This site on a HIT family hydrolase from Parvibaculaceae posed a problem of mixed chemistry: a binder had to cover nonpolar patches on helices, strands and loops while accommodating the charged side chains and histidines among them.

Target sequence: MTWVFWQLAEWRLPQIKAESIAKPSPFETMAEDVWVAQTANAFAIEVVKEKLAPVHLLVISKERYATILDVPPEVRGEMINFAVDLARTYGVADSGFRLTTNTNPQGAQTVYHVHIHVIGGRQMGWLG

Starting minibinder, 64 residues: GIIEYRGREFTFEEFKEYIRKQGINLSESFLEYVKELYEAEKDSQEEFEDYIDNALLDQMVVSQ

Backbone model:
């Protein structure tokens, strides 16, 4: 089971990535007027449709890095710090929040432009 | 085969069309990976649905 799933992901990854990056990133075509905040290398938007919780934000890198593995360490740190600051600003730091970033097929990544979800404002369920 | 998702049954082609009708444009190679995963991972319908829900989340948030 685990071996088969690992092989499937490994075999499919190059094609999934290539097909994904051949198209413009949906985050690159967003108007800046939807950005609720930004740092030097990242911006944030509010998820409005199909949000998972009363507070649901995305922290998105301004440069298109396909995955978190490709992000320079200092930018990665900047993005995490930014996500934490947003959790404070949106009032979920004490009650609790979840940071989630998906990576590659087994991690359920489908948008190959790195982004971090900030999810809070309700009781969170099981992780998967 | 048949994919079950959120209490509905689909052929794989119907499942791809169902996703497409939501405005979600997943890579064809990713959709084939999903099919192969479903056929190989028979043990937990809940885990499959959680995985799909996670995968669709990224796409749904870009339609804001």
């Amino acid at each position: 089971m685990t071996w088969v799933f690992w092989q499937l992901a490994e075999w499919r990854l190059p094609q999934i990535k290539a097909e994904s990056i051949a198209k413009p990133s949906p985050f690159e075509t967003m108007a800046e007027d939807v950005w609720v905040a930004q740092t030097a290398n990242a911006f944030a938007i509010e998820v409005v449709k199909e949000k998972l919780a009363p507070v649901h934000l995305l922290v998105i890198s301004k440069e298109r890095y396909a995955t978190i593995l490709d992000v320079p360490p200092e930018v990665r740190g900047e993005m995490i710090n930014f996500a934490v600051d947003l959790a404070r600003t949106y009032g979920v730091a004490d009650s609790g929040f979840r940071l989630t970033t998906n990576t590659n097929p087994q991690g359920a990544q489908t948008v190959y432009h790195v982004h971090i979800h900030v999810i809070g404002g309700r009781q969170m369920g099981w992780l998967g | 085969g048949i994919i079950e998702y959120r209490g509905r049954e689909f052929t794989f082609e119907e499942f791809k069309e169902y996703i497409r009708k939501q405005g979600i444009n997943l890579s064809e190679s990713f959709l084939e990976y999903v099919k192969e995963l479903y056929e190989a991972e028979k043990d937990s319908q809940e885990e499959f649905e959680d995985y799909i829900d996670n995968a669709l989340l990224d796409q749904m948030v870009v339609s804001q």

All structures and binding changes described here are computational predictions, not observations.

Round 1 introduced A55V in the binder's third helix, where alanine's backbone had hydrogen-bonded to target Thr110. The variant was predicted to bind on par with the parent sequence, which was retained. Valine lay against target Ala108, but that bond was lost, suggesting an even trade.

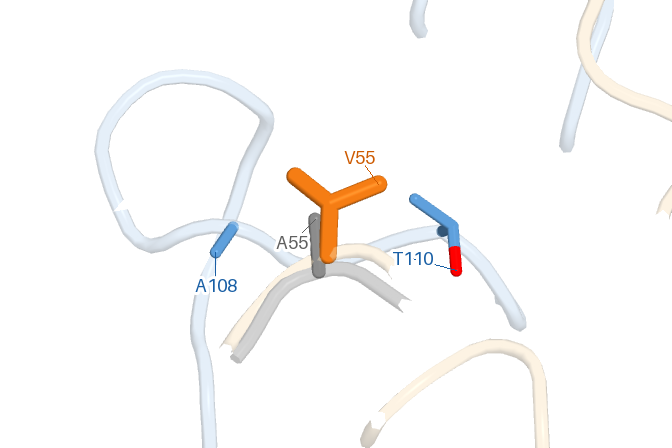
A55V beside target Ala108 and Thr110, with the old side chain gray, the new one orange and target residues blue. These views use one predicted model apiece and draw its polar contacts as dashes; some don't hold up in repeat predictions, and the text doesn't count them.

Round 2 combined A40L, in the second helix facing target Phe5, with V62A, in the third facing target Pro26 and Phe27. Predicted affinity rose, and both changes were kept. Leucine still touched Phe5, while alanine preserved valine's contacts and added target Val111. Fuller coverage at 40 or a closer fit at 62 could have been responsible.

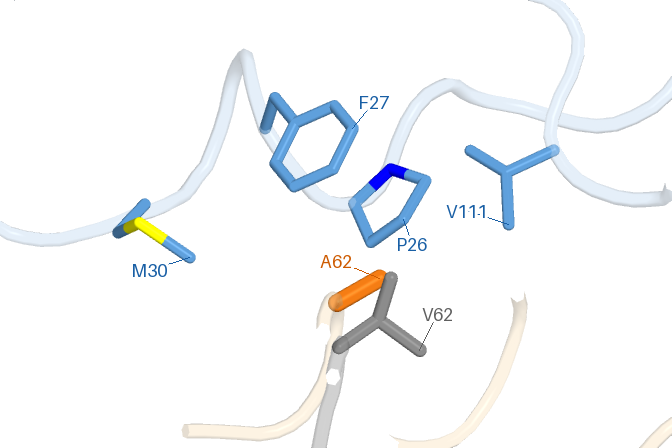
V62A with target Pro26, Phe27, Met30 and Val111.

Round 3 paired D58N with A62F. The aspartate had hydrogen-bonded to target Thr110, Val111 and His115, and the alanine had rested on Pro26, Phe27 and Val111. Relative to the parent sequence, computed affinity was lowered, and the pair was dropped. No reliable binding arrangement emerged; either the lost charge or the bulky ring may have been at fault.

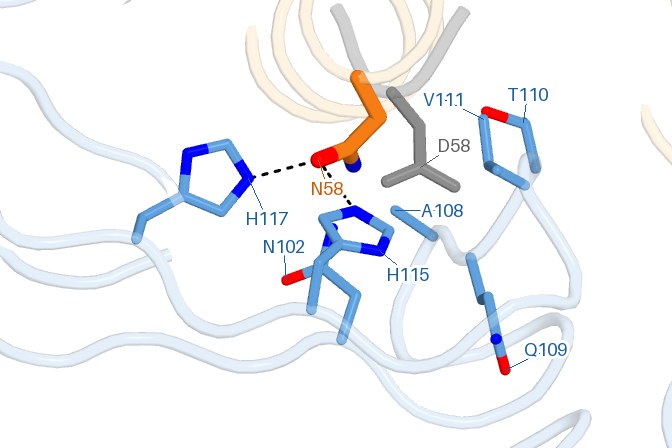
D58N among target Thr110, Val111, His115 and His117.

Round 4 made M60R, replacing a third-helix methionine that lay against target Glu50. The variant was expected to bind more strongly and became the parent sequence. Arginine maintained the contact and added a salt bridge, probably because its long chain could imitate methionine while bringing a positive charge to the carboxylate.

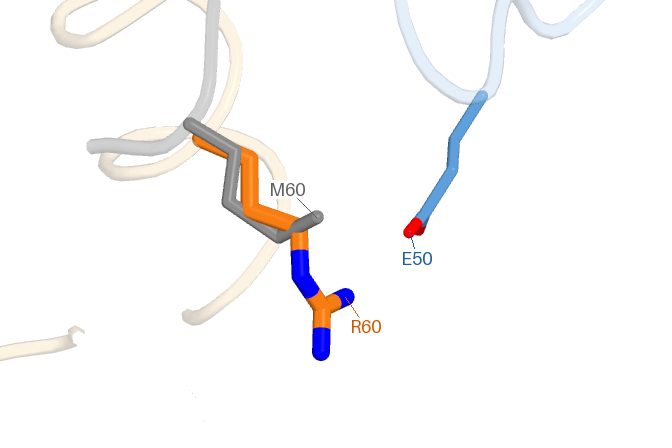
M60R next to target Glu50.

Round 5 joined L37S, at a leucine that only grazed target Leu8, with Q59H, at a glutamine that touched target Thr110 and bonded to its backbone. Modelled affinity rose, and both changes were carried forward. Serine remained peripheral, while histidine bonded to Thr110 through its own backbone and reached target Val111. The ring may have suited this partly nonpolar loop, though neither change was tested alone.

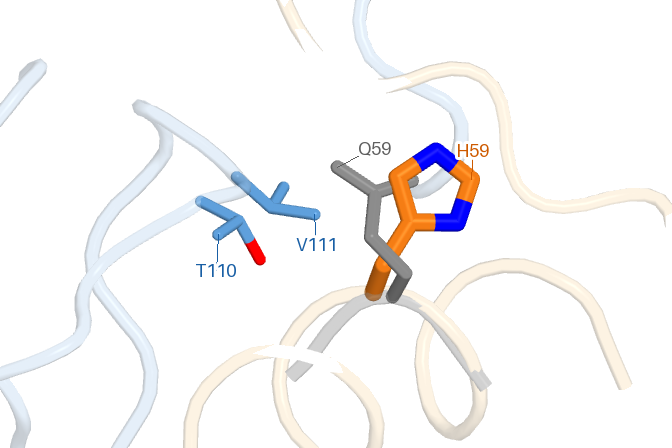
Q59H with target Thr110 and Val111.

Round 6 brought together Y33E and H59K. The second-helix tyrosine had covered target Leu8, Ala9, Arg12 and Pro105, and the histidine had met Thr110 and Val111. Against the parent sequence, predicted affinity was sharply lowered, and the variant was discarded. Its placement was uncertain, plausibly because flexible, charged chains had replaced rings on largely nonpolar surfaces.

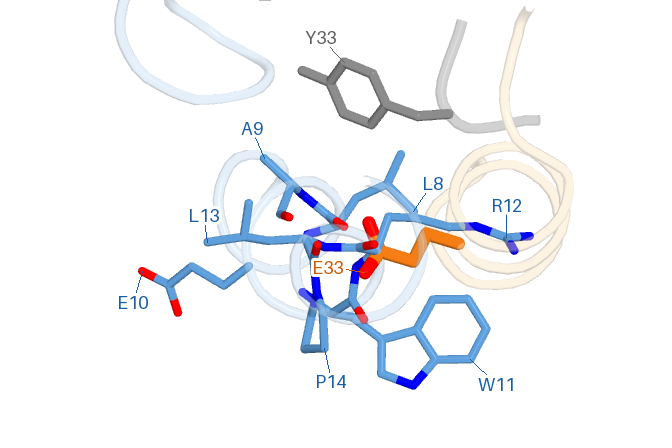
Y33E laid onto the earlier design's pose, near target Leu8, Ala9 and Arg12.

Round 7 tried Y33V with D58S, altering that same tyrosine and the aspartate bonded to target Thr110, Val111 and His115. The variant was predicted to bind much more weakly and was set aside. It could not be placed dependably. Valine presumably lacked the ring's reach, and serine the carboxylate's charge, but their effects could not be separated.

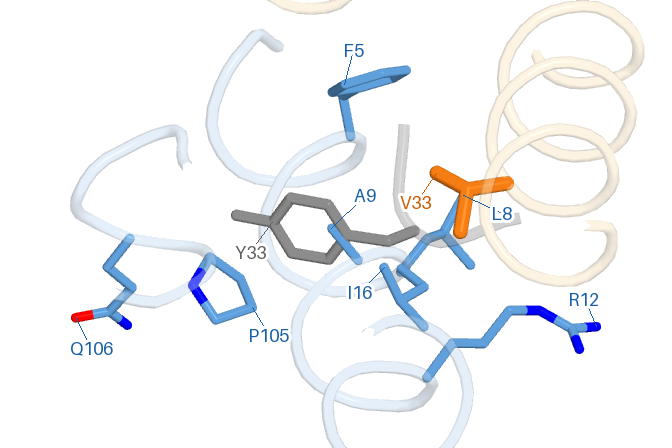
Y33V facing target Leu8, Ala9, Arg12 and Pro105.

Round 8 changed two second-helix glutamates through E28K and E36W. The first had bonded through its backbone to target Glu19; the second had touched target Leu8 and formed a salt bridge with Arg12. Computed affinity fell steeply, so the parent sequence stayed. Lysine preserved the backbone bond, but tryptophan found no stable partner, and binder Leu40 lost target Phe5. The missing salt bridge was a likely, though unproven, cause.

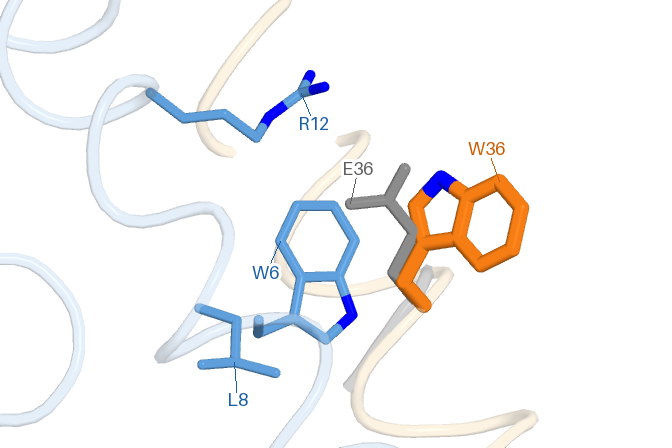
E36W near target Trp6, Leu8 and Arg12.

Round 9 coupled L57Q, at a third-helix leucine against target Leu52, with Q64L, at the terminal glutamine that touched target Val47 and bonded to the backbone of Glu46 and Val48. Expected affinity was lowered, and neither change was kept. Gln57 bonded to the backbone of target Glu50, while Leu64 met target Met30 and Val34 and made a backbone bond to Lys49. These contacts apparently did not repay the lost ones.

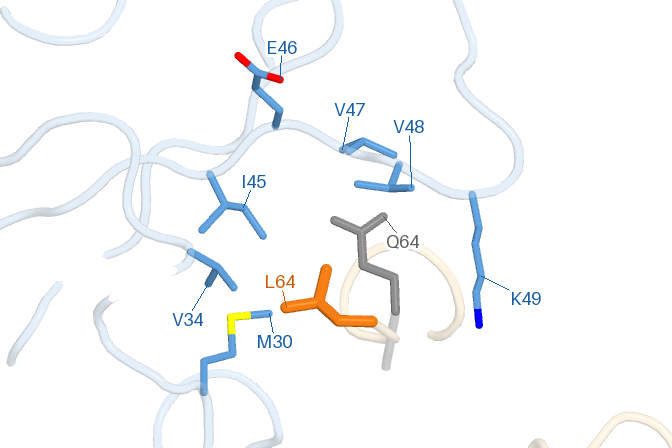
Q64L among target Met30, Val34 and Glu46 through Lys49.

Round 10 combined L57H and A62R, at residues that had faced target Leu52 and the Pro26, Phe27 and Val111 patch, respectively. Much weaker binding was predicted, and the pair was rejected. The complex was poorly defined, perhaps because both changes put polar groups against hydrocarbon.

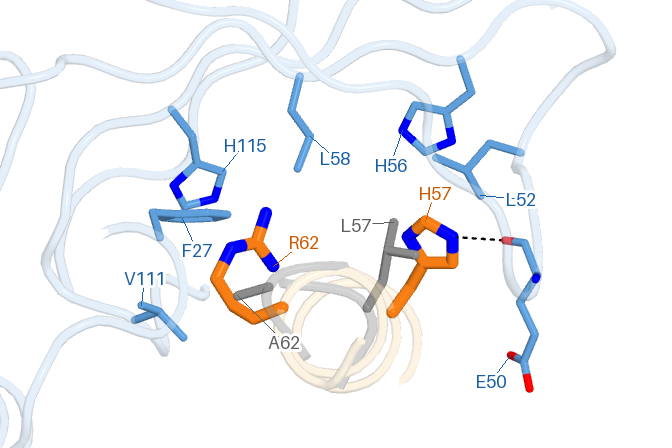
L57H and A62R with target Phe27, Leu52 and Val111.

Round 11 made D58K alone, at the aspartate bonded to target Thr110, Val111 and His115. Modelled affinity fell sharply, leaving the parent sequence in place. No trustworthy bound structure resulted. Lysine's side chain cannot accept hydrogen bonds, and a need for a compact, charged acceptor would also fit the asparagine and serine variants.

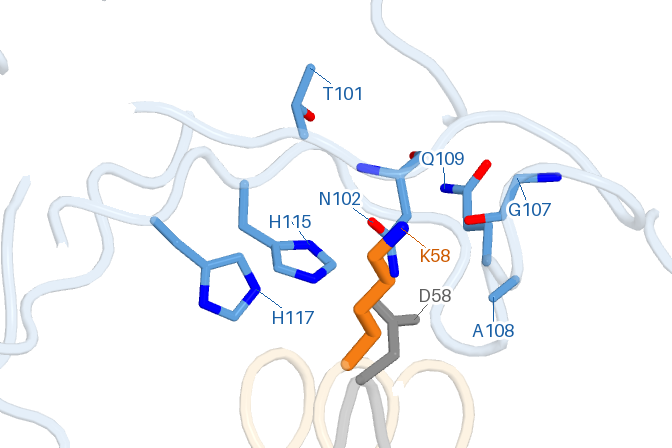
D58K laid onto the earlier design's pose, near target Asn102, His115 and His117.

Round 12 introduced S29E early in the second helix, where serine had touched target Gln15 and Ile16 and hydrogen-bonded to Glu19. Predicted affinity was greatly lowered, and the change was abandoned. The binder's position became uncertain, probably because a small hydrogen-bond donor had given way to a larger acid that repelled Glu19.

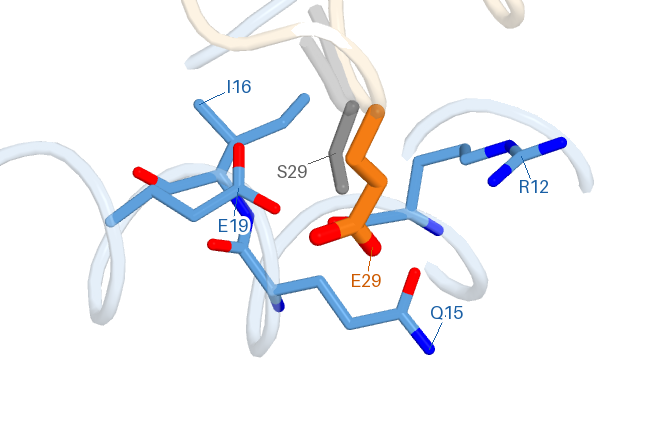
S29E laid onto the earlier design's pose, beside target Gln15, Ile16 and Glu19.

Round 13 applied F30R to the neighboring phenylalanine, which had lain against target Ile16 and Thr110. The variant was expected to bind far more weakly and was not kept. No convincing complex formed, suggesting that a charged group was a poor substitute for the ring between these target segments.

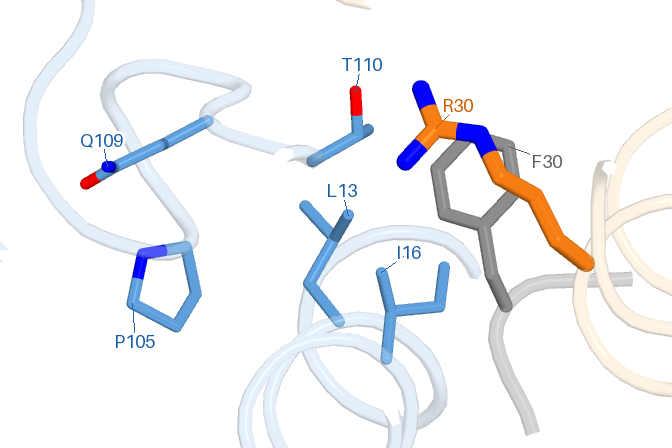
F30R near target Ile16, Pro105 and Thr110.

Round 14 paired S27N with E28Y where a binder loop entered the second helix. Both original residues had hydrogen-bonded to target Glu19, the glutamate through its backbone. Computed affinity fell heavily, and the pair was dropped. With no reliable structure, the cause was unclear, though the helix start may have shifted away from Glu19.

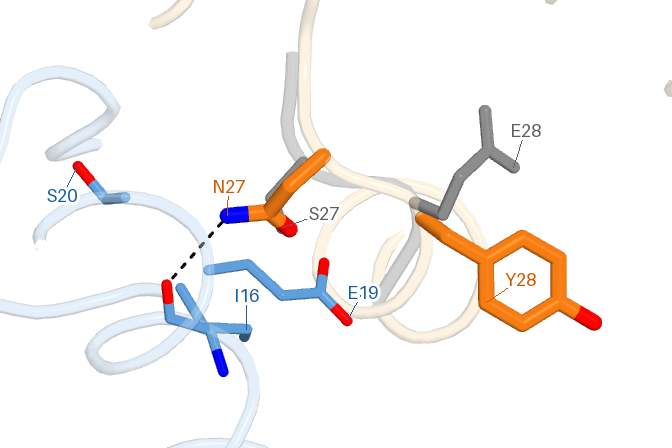
S27N and E28Y with target Ile16, Glu19 and Ser20.

Round 15 combined R8E, at a strand arginine without lasting target contact, with E36D, at the glutamate engaging target Leu8 and Arg12. Relative to the parent sequence, predicted affinity was raised, and both changes were adopted. Binder Glu8 also lacked a steady partner, and Asp36 held the existing contacts, salt bridge included. Elsewhere, binder Asp58 gained a bond to target His117 and His59 one to Thr110, while other contacts with that loop were lost. The local contacts did not explain the gain.

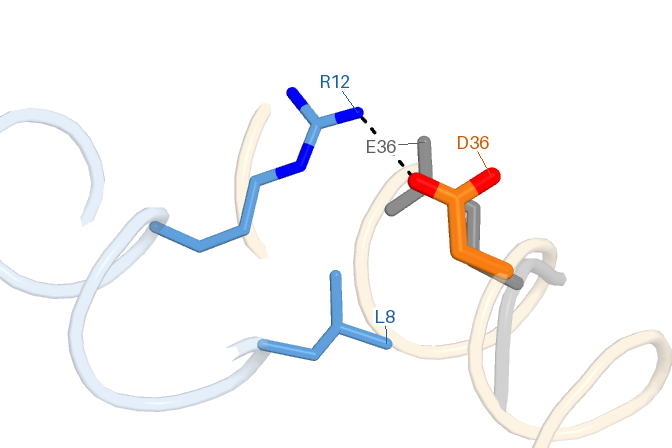
E36D beside target Leu8 and Arg12.

Round 16 made V61D, at a third-helix valine nestled against target Val47 and Leu58. The variant was predicted to bind much more weakly and was discarded. It had no dependable placement, most likely because burying a carboxylate against hydrocarbon is costly.

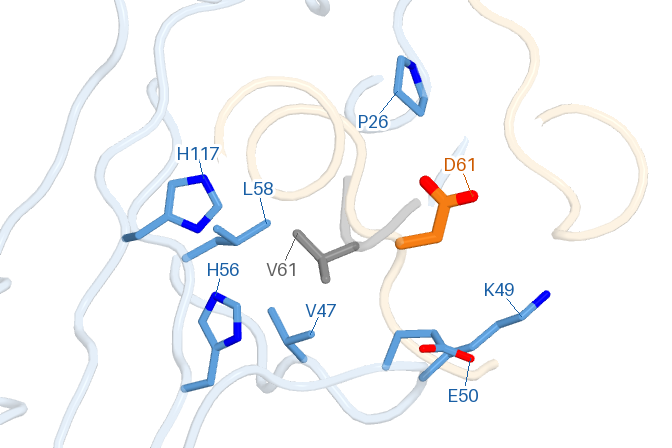
V61D facing target Val47 and Leu58.

The best design came from round 15 and carried R8E, E36D, L37S, A40L, Q59H, M60R and V62A. Its interface was modelled with confidence, and its predicted binding was far stronger than the starting design's.

Final sequence: GIIEYRGEEFTFEEFKEYIRKQGINLSESFLEYVKDSYELEKDSQEEFEDYIDNALLDHRVASQ

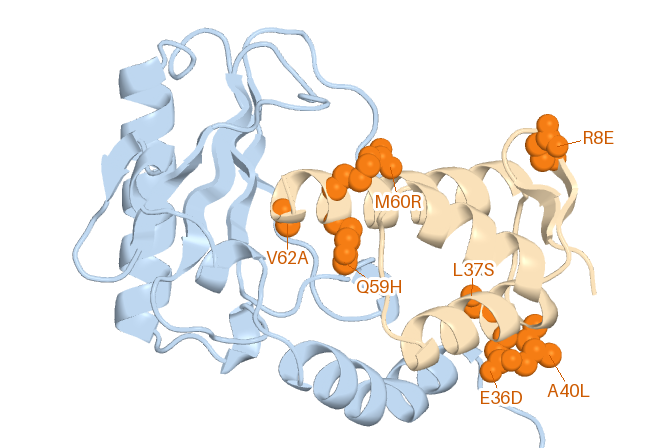
The final complex, with the target pale blue, the binder pale orange and side chains differing from the start as orange spheres.

Overall, the predictions favored a binder with four features supported by single changes: a small donor at 29 for target Glu19, a nonpolar ring at 30 against Ile16, aspartate at 58 by His115 and His117, and a hydrophobic residue at 61 against Val47 and Leu58. Arginine at 60, opposite target Glu50, also helped on its own.

Paired changes suggested, less firmly, serine at binder position 27, tyrosine at 33, an acid at 36 for target Arg12, leucine at 57, histidine at 59, a small nonpolar residue at 62 and glutamine at 64 for the target backbone. The predictions argued against putting charges on the nonpolar patches, placing an acid at 29, adding bulk at 62 or giving up the carboxylate at 58.